Side-chain replacements in a minibinder against RlpA

The target was the bacterial protein RlpA, a probable endolytic peptidoglycan transglycosylase.

Target sequence: MPRLSAVLLASVVTASACGASALETRTGRASYYSDALAGRSTASGEPYDPGELTAATRDLPFDTRVRVTRVDTGESVVVRVNDRGPFGDRRRIIDLSRAAAERLHMIREGVIEVRVEILAED

Starting binder sequence: QTLEERVGALYDGYNRRARERGEEPPGLSEMQELMEVDSDLSPEDVAALIERAEEIIRNARREGEEDQAEFMERVREELRALQ

Backbone model:
């Protein structure tokens, strides 16, 4: 019988209390940018490029990579945070580039339920 | 002059100014949310946009995002000028 489960639970709790860089997961809704915004500067200073795999979040550091999983299909895409928002609907936790939304097959739906996993580099 | 053009000019100005000061500019995602209500500037549309801007301001402040809230307050003032 492996005893690692108890150790992992204790480590996760301690790490969370101390600001650990453990994988974090959020759930909510995702939408995507209008093409009309192409070329405009994001909060990071980069122009919004509909063809790049990027996203907006309210609080993740710029250049954070996250895996966005569409809940009803299990499809996922990894995006890089380069913008801030959305703020209007608290259940919307991420706005995706057009390319990321296409990877999730969400263009016609516009808004989907997602799970967002924050990827630690180290 | 459309609402999109006026808000876009405000956003570009805030973005440029923030960068010159080494500050984080407002998120482009906030413009995306306003553009979803893009219509002719009828009095009822303007009132709805003001209400939307106020909601965005409240939520940004709850999140501690004062730069975002300040940008949207400026947008709200522009909308009020259309009434």
């Amino acid at each position: 019988m492996p005893r690692l489960s108890a150790v992992l639970l204790a480590s996760v709790v301690t790490a969370s209390a101390c600001g650990a860089s453990a994988l974090e997961t959020r759930t909510g809704r995702a939408s995507y940018y209008s093409d009309a915004l192409a070329g405009r500067s994001t909060a990071s200073g980069e122009p919004y490029d509909p063809g790049e795999l990027t996203a907006a979040t309210r609080d993740l550091p710029f250049d954070t990579r996250v895996r966005v999983t569409r809940v009803d299909t299990g499809e996922s895409v990894v995006v890089r945070v380069n913008d801030r928002g959305p703020f209007g609907d608290r259940r919307r936790i991420i706005d995706l580039s057009r390319a990321a939304a296409e990877r999730l097959h969400m263009i016609r739906e516009g808004v989907i339920e997602v799970r967002v996993e924050i990827l630690a580099e180290d | 002059q459309t609402l999109e053009e006026r808000v876009g000019a405000l956003y570009d100005g805030y973005n440029r100014r923030a960068r010159e000061r080494g500050e984080e500019p407002p998120g482009l995602s906030e413009m995306q949310e306003l553009m979803e209500v893009d219509s002719d500037l009828s009095p009822e549309d303007v009132a709805a946009l003001i209400e939307r801007a106020e909601e965005i301001i409240r939520n940004a402040r709850r999140e501690g995002e004062e730069d975002q809230a300040e940008f949207m307050e400026r947008v709200r003032e522009e909308l009020r000028a259309l009434q």

All structures and outcomes below were computed, and none was confirmed by experiment.

The first mutant was R19S+L28F, made in the starting design, which served as the incumbent, or best design so far. Binder R19 had hydrogen-bonded to the backbone of target A43 and S44. L28, in the binder's second helix, had nestled against target Y33, L37, R40 and T42, with its backbone hydrogen-bonded to D83. The complex was predicted to be far weaker than the incumbent's. No reliable binding arrangement emerged. Phenylalanine may have crowded the leucine's site, but the loss of the arginine could also have mattered.

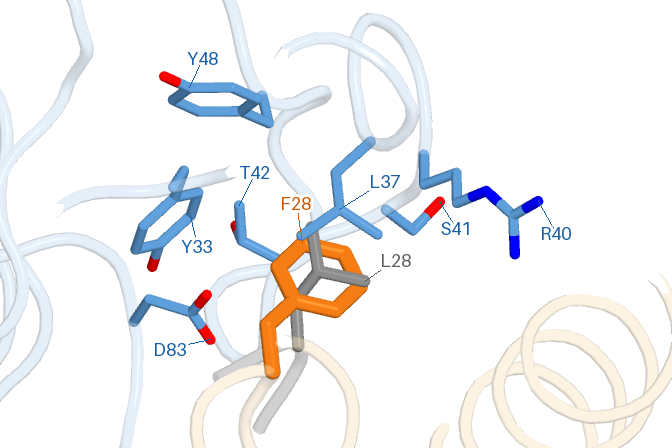
L28F beside target Y33, L37, R40 and T42, with the old side chain gray, the new one orange and target residues blue. Dashes in these pictures mark polar contacts in a single prediction; the text goes by what most predictions agree on, which may be fewer bonds.

L28Y+E36D changed the same leucine along with a binder loop glutamate that had no consistent target contact. This mutant showed far poorer predicted binding and could not be placed with confidence. A second aromatic ring at position 28 strengthened the suspicion of crowding, although it too came with another replacement.

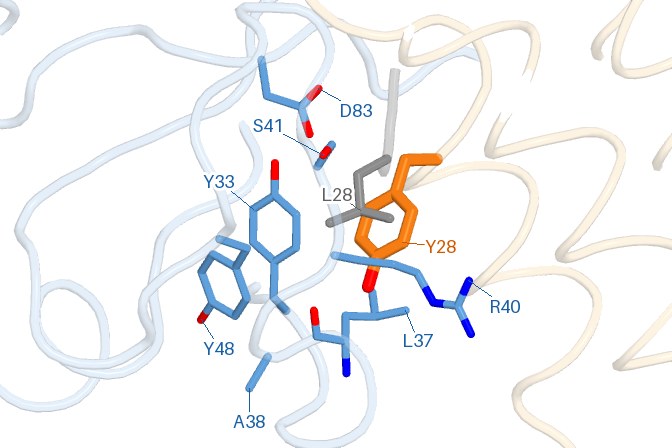
L28Y, laid onto the earlier design's pose, near target Y33, L37, R40 and D83.

S29Q replaced a serine in the second helix that had lain against target G85 and hydrogen-bonded to D95, while its backbone bonded to D83. With glutamine installed, the binder was expected to be far inferior. Its position on the target became uncertain. Serine offers a hydrogen bond very close to its own backbone, and the longer glutamine probably fitted this close approach poorly.

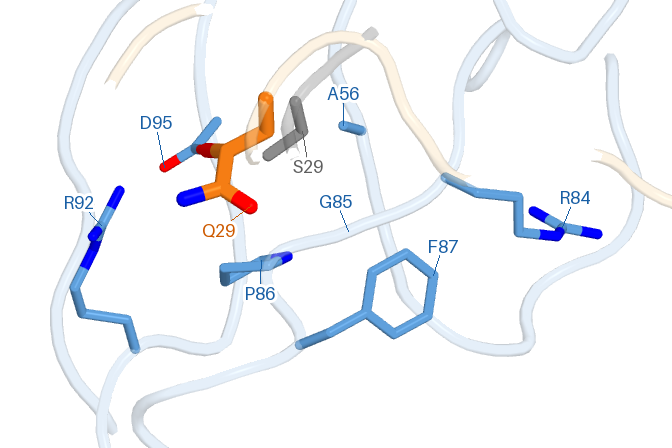
S29Q among target R84, G85, P86 and D95.

In D12R+Q32I, binder D12 of the first helix had formed a salt bridge with target R40, and Q32 of the second had touched target Y33 and S34, hydrogen-bonding to the S34 backbone. The mutant performed worse than the incumbent in the prediction. R12 put a positive charge beside R40, and I32 touched target Y33 and D95 but could offer no side-chain hydrogen bond. Binder G8 and N15 also lost their bonds to target R40 and T42. Either charge repulsion or the missing polar contacts could have been responsible.

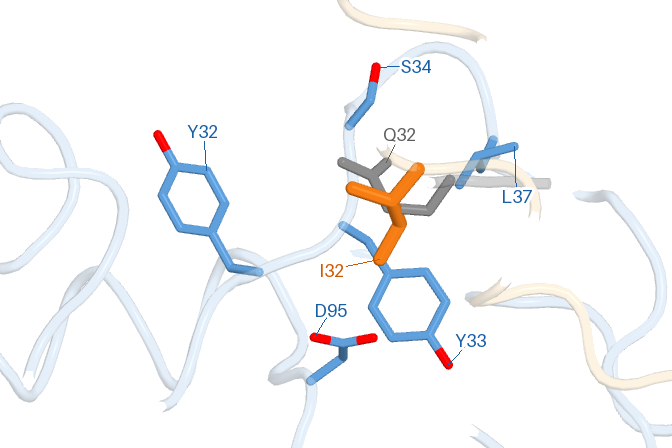
Q32I near target Y33, S34 and D95.

E33R+R52G replaced a second-helix glutamate that had hydrogen-bonded to the backbone of target G88 and a third-helix arginine that had sat near the like-charged target R92. The modelled complex was weaker than the incumbent's, and its geometry was unreliable. Arginine at 33 may have been unwelcome on this arginine-rich surface, or glycine may have loosened the helix.

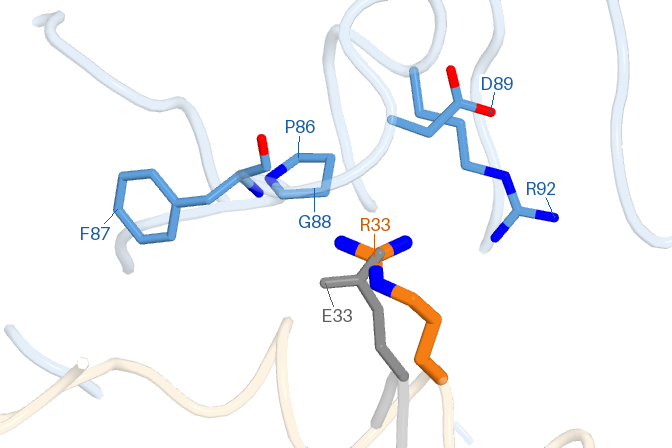
E33R beside target F87, G88 and R92.

Y11F+L28V removed the hydroxyl from binder Y11, which had rested on target R40 and S41 and hydrogen-bonded to the S41 backbone, and shortened the leucine lying against target Y33 and L37. The mutant showed far poorer computed binding, with no trustworthy placement. If position 28 contributed, excess bulk could not be the whole explanation, since valine is smaller. The site may have needed leucine's particular shape, though the missing hydroxyl was also a candidate.

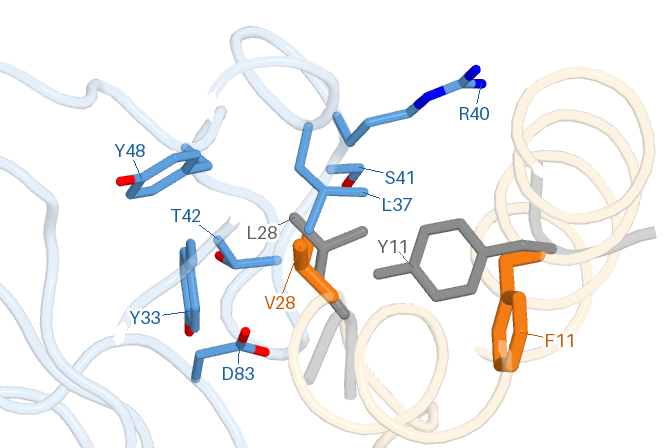
L28V and Y11F with target Y33, L37, R40 and S41.

E30D shortened a glutamate in the binder's second helix that had leaned on target F87. With aspartate installed, the binder was predicted to be far superior, and it became the incumbent. D30 lay against both target P86 and F87 and hydrogen-bonded to the F87 backbone, although binder M31 lost contact with target R40. The charge was unchanged, so the likely advantage was geometric: the shorter side chain held its carboxylate at the right distance to accept a backbone hydrogen bond.

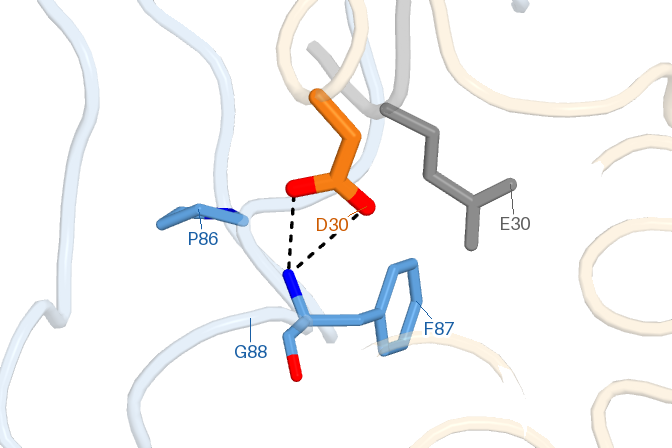
E30D against target P86, F87 and G88.

P26V changed a binder loop proline that had only grazed target A43. The mutant was computed to perform on par with the incumbent and was not kept. Valine grazed A43 too. Elsewhere, binder D30 and Q32 gained hydrogen bonds to the target backbone while G8 and N15 lost theirs, so these shifts may have offset one another.

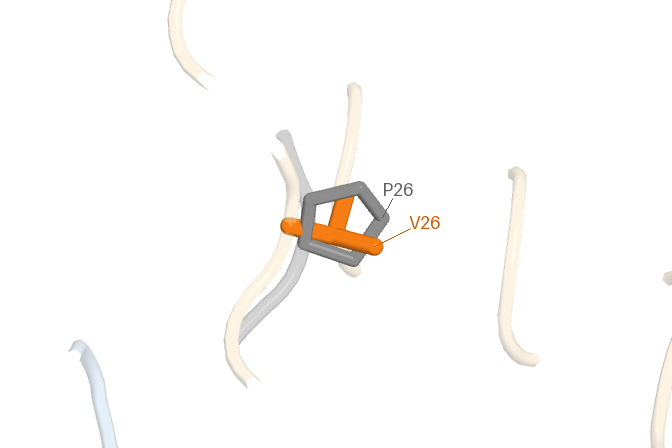
P26V, with no target residue close enough to be drawn.

R62A+E63D altered neighbors in the binder's third helix. R62 had been close to the like-charged target R90, while E63 had formed a salt bridge with target R58 and touched F87. The complex was predicted to be tighter, and this mutant became the incumbent. A62 only brushed R90, and D63 now formed its salt bridge with R90. Removing a positive charge and bringing a negative one to the same target arginine plausibly worked together, but their shares could not be separated.

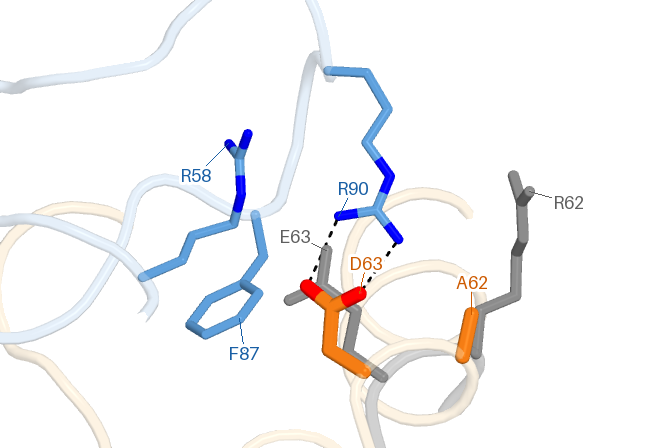
E63D and R62A near target R58, F87 and R90.

Q1M+E4R changed the binder's amino terminus, where Q1 had no lasting target contact and E4 had just reached target A36. The mutant showed essentially unchanged predicted binding, and the incumbent stayed. Neither new residue engaged the target steadily, which probably explained why even a charge reversal was tolerated.

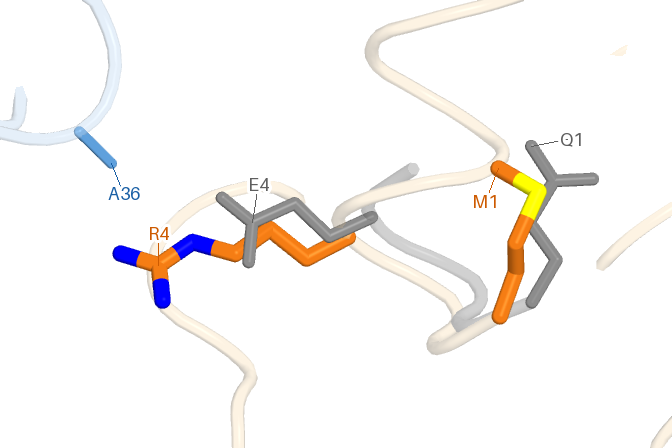
E4R and Q1M with target A36.

Q68L replaced a glutamine in the binder's fourth helix that had rested on target F87. With leucine installed, the binder was expected to be inferior. L68 still touched F87, but binder A60 no longer did. A hydrophobic side chain might seem a natural partner for an aromatic ring, yet the branched leucine may have disturbed how its neighbors gathered around it.

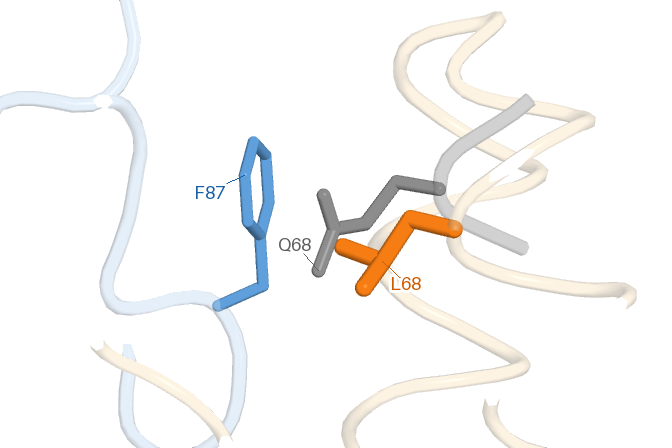
Q68L beside target F87.

L28E+D30G replaced both the leucine lying against target Y33, L37, R40 and T42 and the aspartate bonded to the target F87 backbone. The mutant performed far worse than the incumbent in the prediction, and no dependable arrangement was found. Glutamate brought charge to a largely nonpolar contact, while glycine removed the carboxylate and added flexibility to the helix. Either could have been costly.

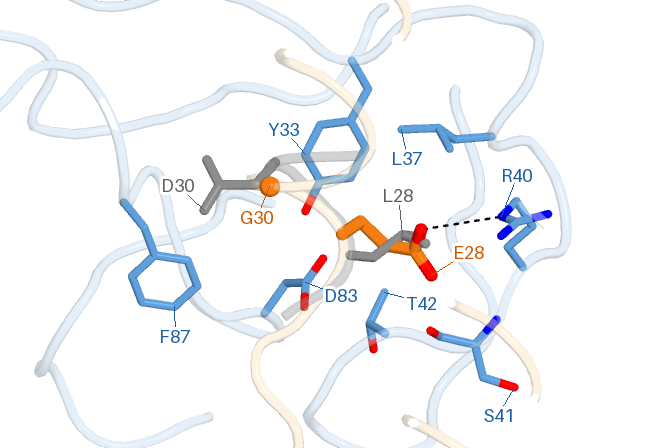
L28E and D30G with target Y33, L37, R40 and F87.

D30Q+R52Q replaced that same aspartate, which had also touched target P86, and the binder arginine near target R92. The computed complex was far weaker than the incumbent's. Q30 kept contact with F87 but lost P86 and the backbone hydrogen bond, Q52 had no steady partner, and binder A60 left F87. Glutamine thus resembled the original glutamate, again suggesting that the site suited a short hydrogen-bond acceptor, although R52Q may have contributed.

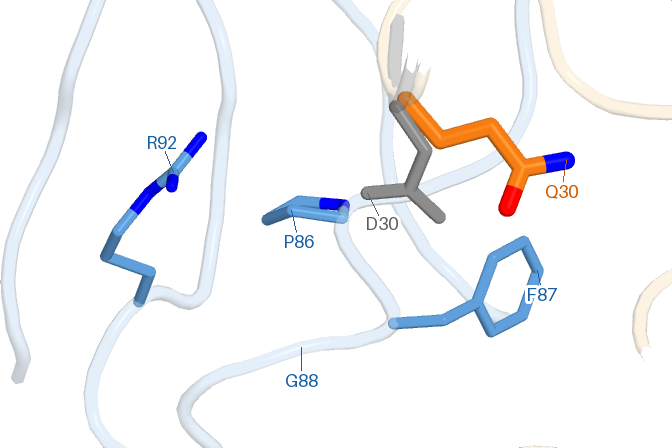
D30Q near target P86, F87 and G88.

E55L replaced a glutamate in the binder's third helix that had lain against target G88. The mutant showed about the same modelled binding and was not carried forward. Leucine preserved the G88 contact, so that contact apparently did not depend on charge.

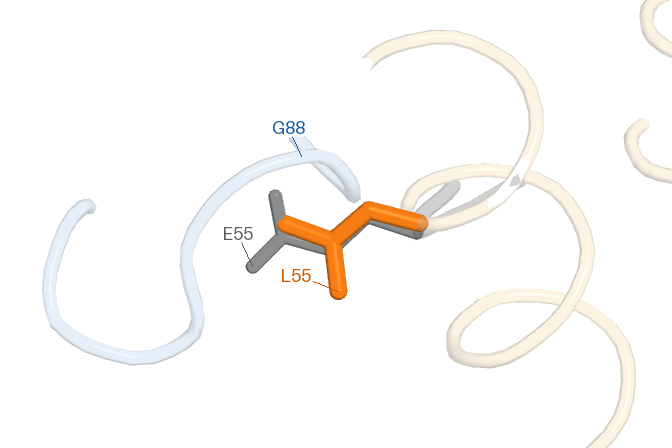
E55L beside target G88.

In Q32S+E36D, binder Q32 had by now only skimmed target Y33, S34 and several nearby residues, while E36 had touched target S34. With both replacements installed, the binder was predicted to be superior and became the incumbent. S32 settled against Y33 and S34 and hydrogen-bonded to the S34 backbone. D36 also bonded to S34, and binder M35 gained contact with target A36, although binder D30 now sat near the like-charged target D95. Shorter polar side chains probably fitted this stretch more closely, but neither replacement was tested alone.

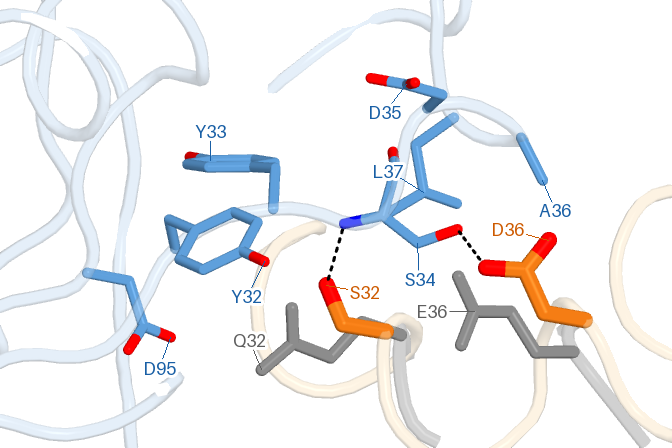
Q32S and E36D around target Y33, S34 and A36.

S29Q+M35W revisited binder S29, which in this incumbent had touched target Y33 and D95 and hydrogen-bonded to D83, R84 and D95. Binder loop residue M35 had rested on target A36 and L37. The mutant was computed to perform far worse. W35 kept the methionine's partners. Q29 reached target A56 and P86 but lost the R84 bond, while binder D30 lost P86 and D36 lost its bond to target S34. Given the earlier result for S29Q alone, crowding by glutamine was a likely cause, though tryptophan could have added to it.

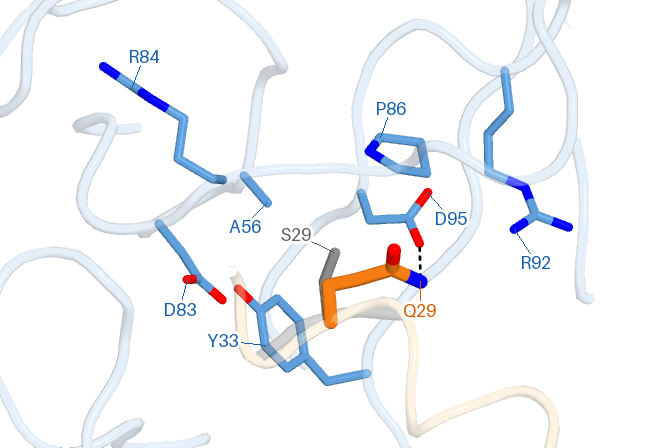
S29Q among target Y33, A56, R84, P86 and D95.

R19Y+P25H changed binder R19, now only lightly touching target S41 and G45, and loop residue P25, which had rested on target A43. The complex was predicted to be far weaker than the incumbent's. Y19 found no steady partner. H25 kept the A43 contact and hydrogen-bonded to the target T42 backbone, while binder N15 lost its bond there. These modest changes did not explain so large a decline.

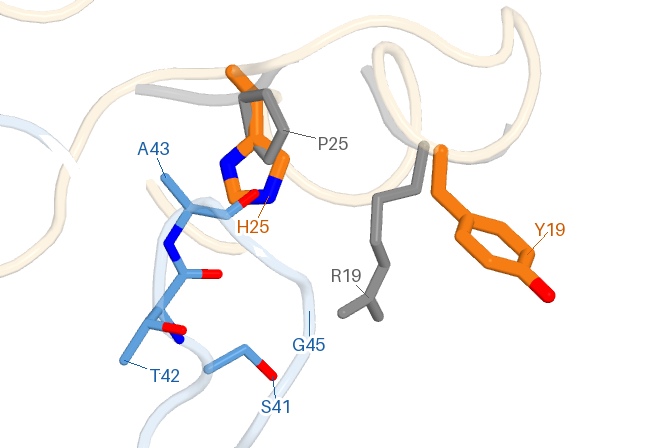
P25H and R19Y near target S41, T42, A43 and G45.

The best design overall carried E30D+Q32S+E36D+R62A+E63D. It was predicted to bind far better than the starting design, with a confidently modelled interface.

Final binder sequence: QTLEERVGALYDGYNRRARERGEEPPGLSDMSELMDVDSDLSPEDVAALIERAEEIIRNARADGEEDQAEFMERVREELRALQ

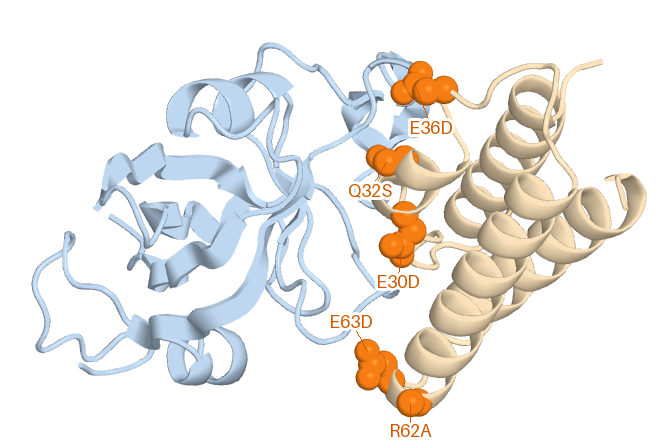
The whole final complex, with the target pale blue, the binder pale orange and side chains that differ from the start as orange spheres.

The predictions favored a closely fitted second helix. The clearest preferences, each supported by a single replacement, were aspartate at binder position 30 for the target F87 backbone and serine over glutamine at 29, beside target D95. Leucine at 28 appeared to suit the site formed by target Y33, L37, R40 and T42. Every mutant with a larger, smaller or charged residue there was predicted to bind far worse, although each carried a second replacement.

Around this center, the predictions favored short polar side chains at binder 32 and 36 for target S34, and alanine at 62 with aspartate at 63 for target R90, in both cases as pairs. They also favored keeping glutamine at 68 beside target F87 and, less certainly, acidic residues at 12 and 33, which faced target R40 and R92 in the final model. Binder positions 1, 4, 26 and 55 tolerated the replacements tried. The changes to avoid, on this computed evidence, were longer side chains at 29 and 30, leucine at 68, the R19Y+P25H pair and, probably, new positive charges facing the target's arginines.